# A nanobody on the helical flank of ribosome-recycling factor

The surface covered by this nanobody was a helical flank of ribosome-recycling factor from Orientia, thick with aspartates, glutamates and lysines. Such side chains offer a partner both charged tips to pair with and short or long carbon stems to lean against. All structures and binding effects described here were computed, and none was measured.

Target sequence: MNHEELINSLTKKMNGALQVLDADLKGLRVGQASAYFLDPVQVEAYNSKVPILQVATISVSDTKTILVQVWDKSLVKAVKKAIMEANLGVSIISDDNQIIRLQLPIPSEERRKELVKIAHKYQEKSKIIVRNIRRDGIELIKQMEQNTECSKDEAHIYSKEIQELTDKYCDKIDKIIKLKEQDIINL

Starting nanobody: EVQLLESGGGEVQPGGSLRLSCAASGFTFSDYDTSWYRQAPGKQREWVSEISWKGRTFYAESVKGRFTISRDNAKNTLYLQMSSLRAEDTAVYYCAKEDITYSGGMKKHWGQGTLVTVKP

Computed backbone of the complex, before any changes:
């Protein structure tokens, strides 16, 4: 593996760490409307229980409002019952014309502080992953030097490049978390 | 909307100096990583330098020691001080806002570019 291939490989792995962080943080979208918010809801329909997506179209009206358009008028009561029984903390604002409007709960200040702490745990996890990638890259550079695939001076330059790449990605992780904290606090 | 406008390009002799500026608007400038790229005729656009939102600076090996990236957050302006210019530095220079908050990959917002010509 040459130097350029090594740097590209490490960069891909570090971008992967950012993608994992983004996915983890999306799980902290409590207090924002999402098409997935109602995923746990099961509706009594057609002599069985079915996921709400099999009996209704779910859309997001704004950051705090979900619209549930029930396909079969006769199922509106069953859908409303299933939503209330799911105990998701939502309020039904209206149900005109087979469209159920739901208001999401606003998270408390204490819940917001808890979410920030969880985001910081994800931040720490991501930095550990990035530093492990750095360590693996430095070990490969040492192997290249031992195998005379690069000089001592080249190994020093390459190791410095890996450290700079690491610093760059840690700054990106910190940025992602800062933005998420602002989103959580300003709910 | 994000807008980036480069200026300060021109002709210069080998060994000379130029200072590029990039005026930014449409986003909170200090909160984002910003960078310089360049593209010589017939070649792929290549990364030159970056300054992180924390102010940490990074350079391509080909420009280390000759180029300095900086910014003025009060003026929403990114700078590239170029010195000891060489013929191979001839290119259109672009500034970019790095956007790392979307899933599926990283996006960049680009300026229009400014031409730097190093004449032999």
């Amino acid at each position: 593996m040459n130097h350029e291939e090594l740097i590209n490989s490490l960069t891909k792995k570090m971008n992967g760490a950012l993608q994992v962080l983004d996915a983890d943080l999306k799980g902290l979208r409590v207090g924002q409307a999402s098409a997935y918010f109602l995923d746990p809801v099961q509706v009594e329909a057609y002599n069985s229980k079915v996921p709400i997506l099999q009996v209704a179209t779910i859309s997001v009206s704004d950051t705090k409002t979900i619209l549930v358009q029930v396909w079969d008028k006769s199922l509106v009561k069953a859908v409303k019952k299933a939503i209330m029984e799911a105990n998701l903390g939502v309020s039904i604002i209206s149900d005109d014309n087979q469209i159920i409007r739901l208001q999401l709960p606003i998270p408390s200040e204490e819940r917001r502080k808890e979410l920030v702490k969880i985001a910081h745990k994800y931040q720490e996890k991501s930095k550990i992953i990035v530093r492990n990638i750095r360590r693996d890259g430095i070990e490969l550079i040492k192997q290249m030097e031992q195998n005379t695939e690069c000089s001592k001076d080249e190994a020093h330059i390459y190791s410095k490049e890996i450290q700079e790449l690491t610093d760059k990605y840690c700054d990106k992780i910190d940025k992602i978390i800062k933005l998420k904290e602002q989103d959580i606090i300003n709910l | 909307e994000v807008q980036l406008l480069e200026s300060g390009g021109g002709e210069v002799q080998p060994g000379g100096s130029l200072r590029l500026s990039c005026a930014a608007s449409g986003f909170t400038f200090s909160d984002y990583d910003t960078s310089w790229y360049r593209q010589a005729p017939g070649k792929q656009r290549e990364w030159v330098s970056e300054i992180s939102w924390k102010g940490r600076t990074f350079y391509a090996e080909s420009v280390k020691g000759r180029f300095t990236i900086s910014r003025d957050n009060a003026k929403n302006t990114l700078y590239l001080q170029m010195s000891s210019l060489r013929a191979e530095d001839t290119a259109v220079y672009y500034c970019a806002k790095e956007d790392i908050t979307y899933s599926g990959g990283m996006k960049k917002h680009w300026g229009q570019g400014t031409l730097v010509t190093v004449k032999p």

Residues are numbered sequentially along each chain, without an antibody numbering scheme. Each trial altered the running best, initially the starting design, and its substitutions were discarded unless predicted binding improved.

## CDR2 along the charged helix

Trial 1 combined F58L with Y102F. Binder F58, in the CDR2 loop, lay against target E164, D167 and K168, while Y102 in CDR3 only grazed target D22. The variant was expected to bind far more weakly than the running best. No reliable bound arrangement emerged, so the loss of the ring at 58 could not be separated from the loss of the hydroxyl at 102.

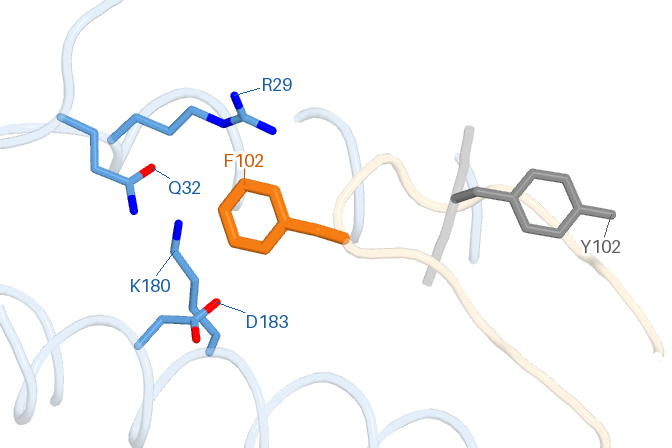
Y102F is overlaid on the earlier pose, with the old side chain gray, the new one orange, and target R29, Q32, K180 and D183 blue. Only one of the repeated predictions is pictured each time, with dashes for its possible hydrogen bonds; a bond that most other predictions lack is treated as absent in the text.

Trial 2 paired F58Y with M106L, adding a hydroxyl to the ring that covered target E164, D167 and K168 and branching a CDR3 side chain that brushed target N15. With these swapped in, the nanobody ended up a far weaker predicted binder. Its placement was uncertain, and no contacts were available to explain why such conservative changes cost so much.

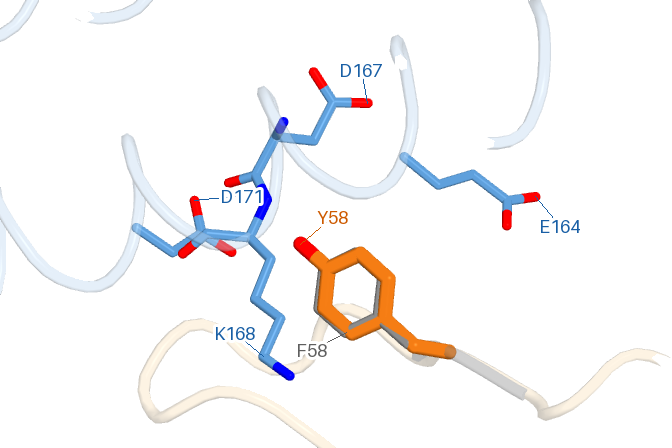
F58Y is overlaid on the earlier pose beside target E164, D167, K168 and D171.

Trial 3 introduced E50Y and R56Y in CDR2. Binder E50 formed salt bridges with target K168 and K172, and binder R56 paired with target D171. Under these substitutions, modelled binding was far worse. The complex had no dependable geometry, plausibly because neutral tyrosines could not replace the charge pairing.

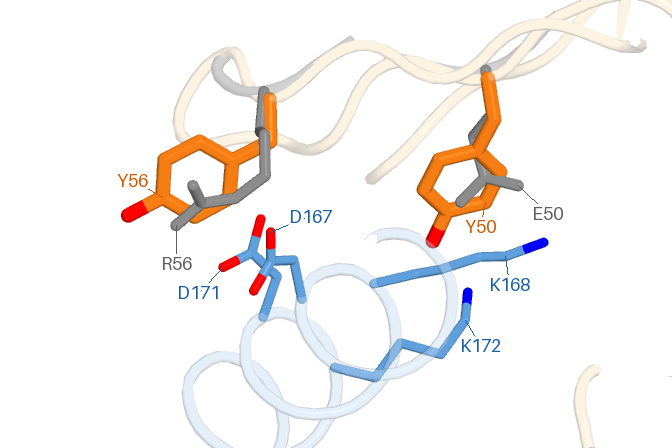
R56Y and E50Y are overlaid on the earlier pose near target D167, K168, D171 and K172.

Trial 4 made S52I and F58E. Binder S52 sat against target D171 and hydrogen-bonded to it, near the patch from E164 to K168 beneath binder F58. According to the prediction, the pair made the nanobody far worse at holding the target. No convincing complex was found. Isoleucine's side chain cannot donate a hydrogen bond, and glutamate would have faced acidic neighbours, so either could have been responsible.

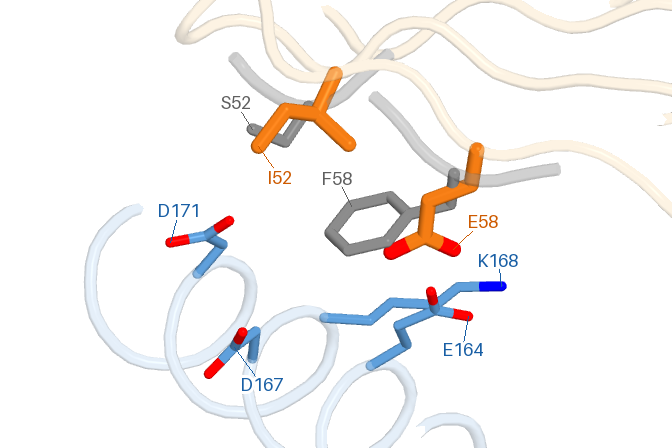
F58E and S52I are shown with target E164, D167, K168 and D171.

Trial 5 combined R56Y with M106Q, replacing the arginine paired with target D171 and the methionine that skimmed target N15. With both included, the nanobody was predicted to fall far short of the running best. It could not be placed with confidence. The recurrence of R56Y cast suspicion on the lost arginine, although position 106 had also changed in trial 2.

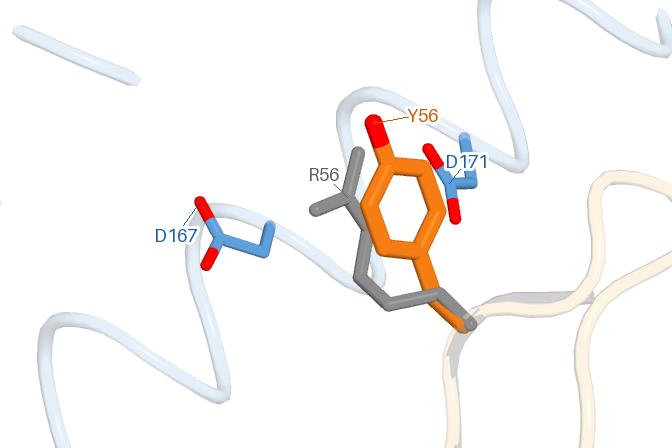
R56Y is overlaid on the earlier pose next to target D167 and D171.

## Around target D171 and K175

Trial 6 introduced S52N and K108Y. Binder S52 hydrogen-bonded to target D171, whereas K108 in CDR3 had no lasting contact with the target. The computed interaction benefited, and the variant became the running best, carrying both substitutions forward.

Binder N52 kept the hydrogen bond, and Y108 still had no steady partner. New salt bridges joined binder R56 to target D167 and binder E98 to target K172, while binder K54 and F58 stopped resting against target D174 and D167, respectively. A small resettling of the loops may have improved charge pairing, but neither substitution could be credited alone.

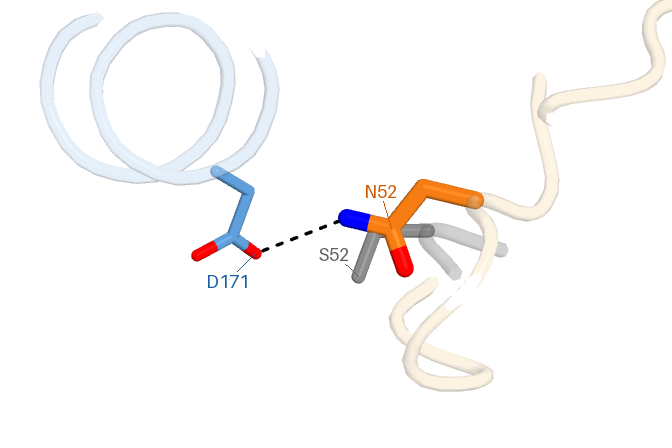
S52N is shown beside target D171.

Trial 7 made W53N and S103E. Binder W53, in CDR2, stretched across target D174, K175 and K178 and hydrogen-bonded to the backbone of D171. In CDR3, S103 made a backbone hydrogen bond to target D22. Far weaker binding was expected of this variant than of the running best. Its position on the target was unresolved. Asparagine was probably too small to replace the indole, and the new glutamate may also have been repelled by target D22.

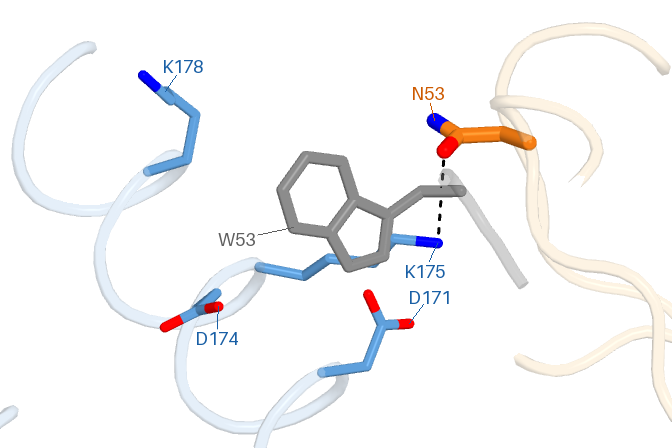
W53N is shown with target D171, D174, K175 and K178.

Trial 8 combined D31S with F58S. The backbone of binder D31, in CDR1, hydrogen-bonded to target K175, and binder F58 now rested on target K168. The serines left the nanobody a much weaker predicted binder, with no trustworthy bound structure. Since a backbone bond can survive a change of side chain, the missing ring seemed the likelier cause, though a negative charge near the target's lysines had also gone.

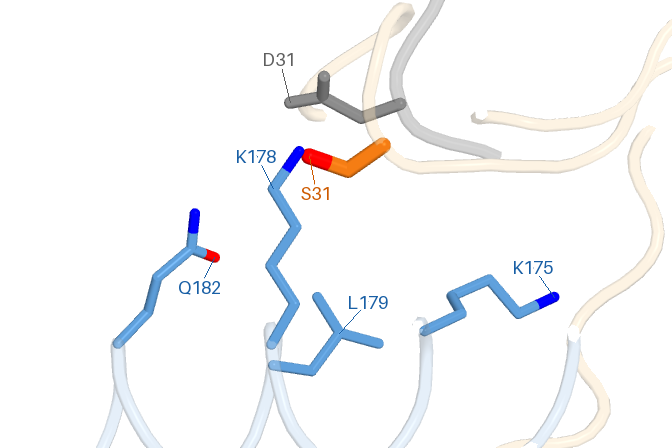
D31S is shown with target K175, K178, L179 and Q182.

Trial 9 introduced K54H and R56K. Binder K54 lay against target D171 and formed salt bridges with D171 and D174, while binder R56 bridged target D167 and D171. Under this pair, computed binding was far worse, and the docking was uncertain. Histidine is mostly uncharged at neutral pH, and lysine lacks arginine's broad, forked tip, so either may have matched the row of aspartates poorly.

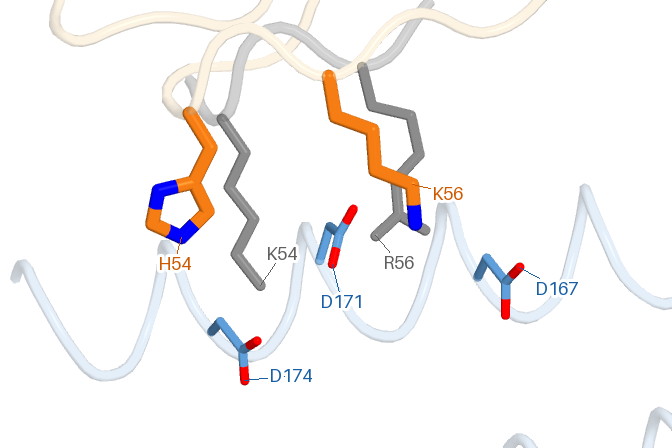
R56K and K54H are shown with target D167, D171 and D174.

## CDR1 and the rim near target K26

Trial 10 paired Y32I with Y102E. Binder Y32, in CDR1, lightly touched target K175 and L179, and binder Y102 hydrogen-bonded through its backbone to target K26. According to the prediction, the nanobody was about as good at holding the target as before, and the running best stood.

Binder I32 still grazed target K175, and E102 kept the backbone bond. Binder D31 gained a salt bridge to target K178, F58 regained contact with target D167, and G104 made a backbone hydrogen bond to target D22, all without a clear net gain. Neither tyrosine ring appeared essential in this setting.

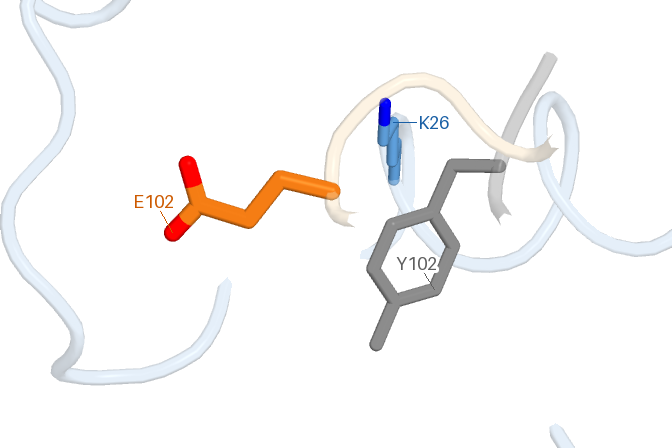
Y102E is shown near target K26, with the old binder overlaid on the new pose.

Trial 11 made D33Y and Y102D. Binder D33, in CDR1, formed a salt bridge with target K172, and Y102 had its backbone bond to target K26. With these included, the nanobody was predicted to underperform the running best by a wide margin. No reliable complex emerged. Because an acid had just been tolerated at 102, the loss of D33 was the more plausible cause, although aspartate and glutamate need not behave alike.

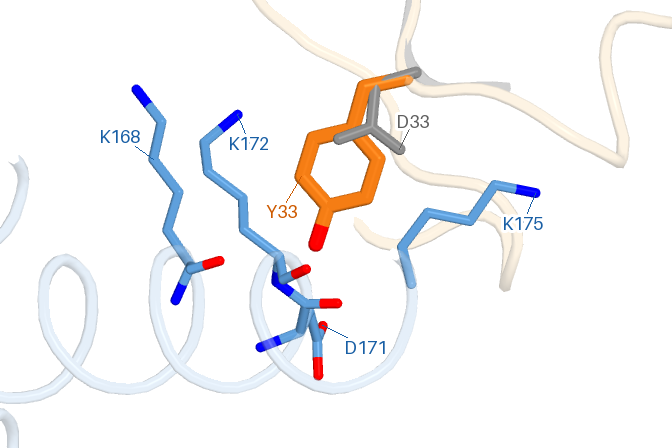
D33Y is overlaid on the earlier pose among target K168, D171, K172 and K175.

## Target K172 and the surface around it

Trial 12 combined W53F with I100L. Binder W53 covered target D174, K175 and K178 and bonded to the backbone of D171, while I100 in CDR3 leaned on target K175 and I176. The modelled interaction suffered. Binder F53 still covered target D174 and K175 but lost K178 and the hydrogen bond, and binder L100 lay against target K172 and I176. Phenylalanine's smaller ring and lack of an NH offered a likely explanation, though the leucine may have contributed.

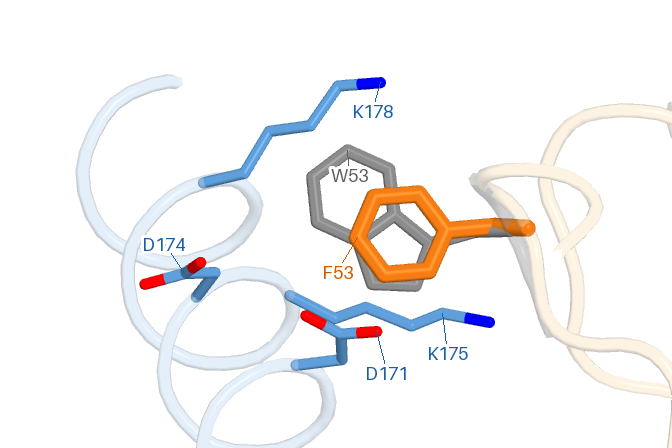
W53F is shown with target D171, D174, K175 and K178.

Trial 13 introduced E50Q and Y102N, altering a salt-bridge partner of target K172 and the residue whose backbone held target K26. The variant was expected to bind more weakly than the running best. Binder Q50 only brushed target K168, and N102 only brushed target D22 and K26. Binder D33 and E98 also lost their salt bridges to target K172, and binder K54 shifted its packing from target D171 to D174. Neutralizing E50 may have loosened the whole acidic cluster, although the lost backbone bond could also have mattered.

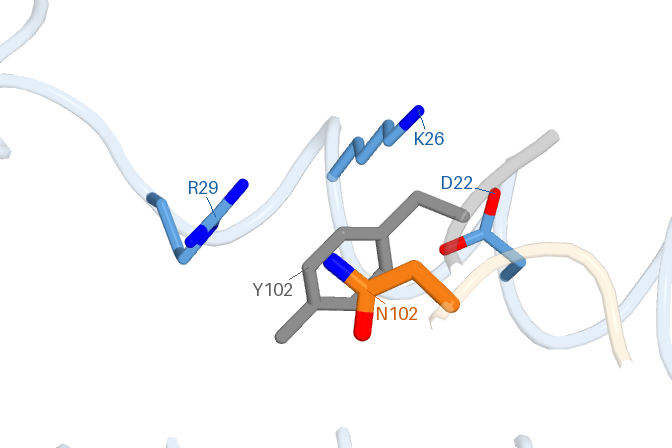
Y102N is shown with target D22, K26 and R29.

Trial 14 made F58Y and Y102H, at binder residues that met target K168 and K26, respectively. With these swapped in, the nanobody ended up a weaker predicted binder. Its Y58 stayed on target K168, but H102 moved against target L179 and D183, hydrogen-bonding to the latter. Binder G105 gained a backbone hydrogen bond to target D22, while R56 lost its salt bridge to target D167. These mixed changes gave no clear explanation, though both variants containing Y58 had lost ground.

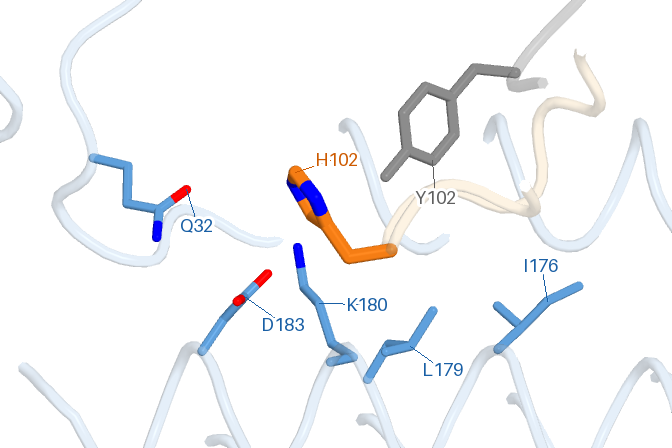
Y102H is shown with target Q32, I176, L179, K180 and D183, with the old binder overlaid on the new pose.

Trial 15 paired D33L with R56H. Binder D33 was salt-bridged to target K172, and binder R56 to target D167 and D171. Under these substitutions, predicted binding was far worse. The nanobody found no well-defined seat, probably because charged partners had been withdrawn from both the basic and the acidic parts of the helix.

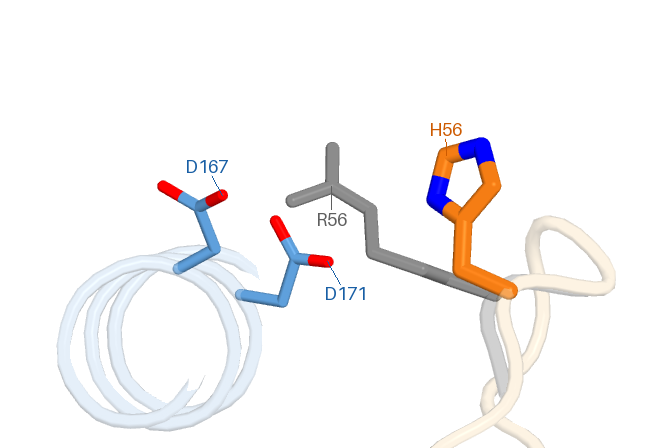
R56H is overlaid on the earlier pose beside target D167 and D171.

Trial 16 introduced E98W and I100W in CDR3. Binder E98 formed a salt bridge with target K172, and I100 rested on target K175 and I176. According to the prediction, the pair made the nanobody far better at holding the target, and both substitutions were kept.

Binder W98 lay across target K172, K175 and I176. Binder W100 reached target L25, I176, L179 and K180 and hydrogen-bonded to D22, spanning neighbouring helices. Binder Y32 settled onto target K175 and M106 onto target Q19, while R56 gave up its bridge to target D167. Broader burial of nonpolar surface probably outweighed the lost salt bridges, although the share due to each tryptophan remained unknown.

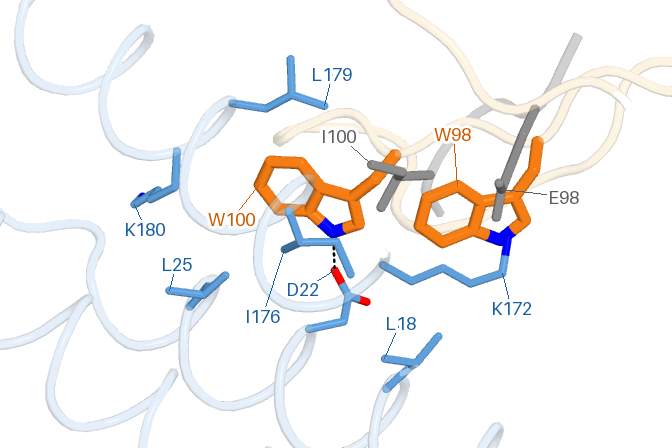
I100W and E98W are shown with target L18, D22, L25, K172, I176, L179 and K180.

## The interface as a whole

The best design overall came from trial 16 and carried S52N, E98W, I100W and K108Y. It was predicted to bind far better than the starting nanobody, and its interface was modelled with confidence.

Final nanobody: EVQLLESGGGEVQPGGSLRLSCAASGFTFSDYDTSWYRQAPGKQREWVSEINWKGRTFYAESVKGRFTISRDNAKNTLYLQMSSLRAEDTAVYYCAKWDWTYSGGMKYHWGQGTLVTVKP

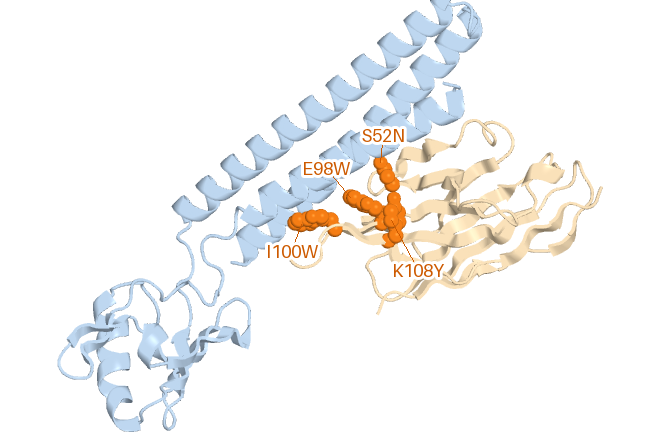
The final complex is shown with the target pale blue, the binder pale orange, and side chains that differ from the start as orange spheres.

The predictions favored a binder that matched the charges along the target helix: acids at binder positions 33 and 50 for target K172, and lysine at 54 and arginine at 56 for the aspartates around target D171. They also favored a hydrogen-bonding side chain such as asparagine at binder 52, tryptophan at 53 over target D174 and K175, and phenylalanine at 58 over target D167 and K168. The largest predicted gain came from tryptophans together at binder 98 and 100, covering lysine stems and the nonpolar patch of target L25, I176 and L179. Binder positions 32 and 102 tolerated isoleucine and glutamate as a pair.

The predictions disfavored variants that removed the charges at binder 33, 50, 54 or 56, shrank the ring at 53, or replaced the phenylalanine at 58, even with tyrosine. Because every substitution arrived with a partner, these preferences remained inferences, firmest at positions 56 and 58, where several different replacements all accompanied weaker predicted binding.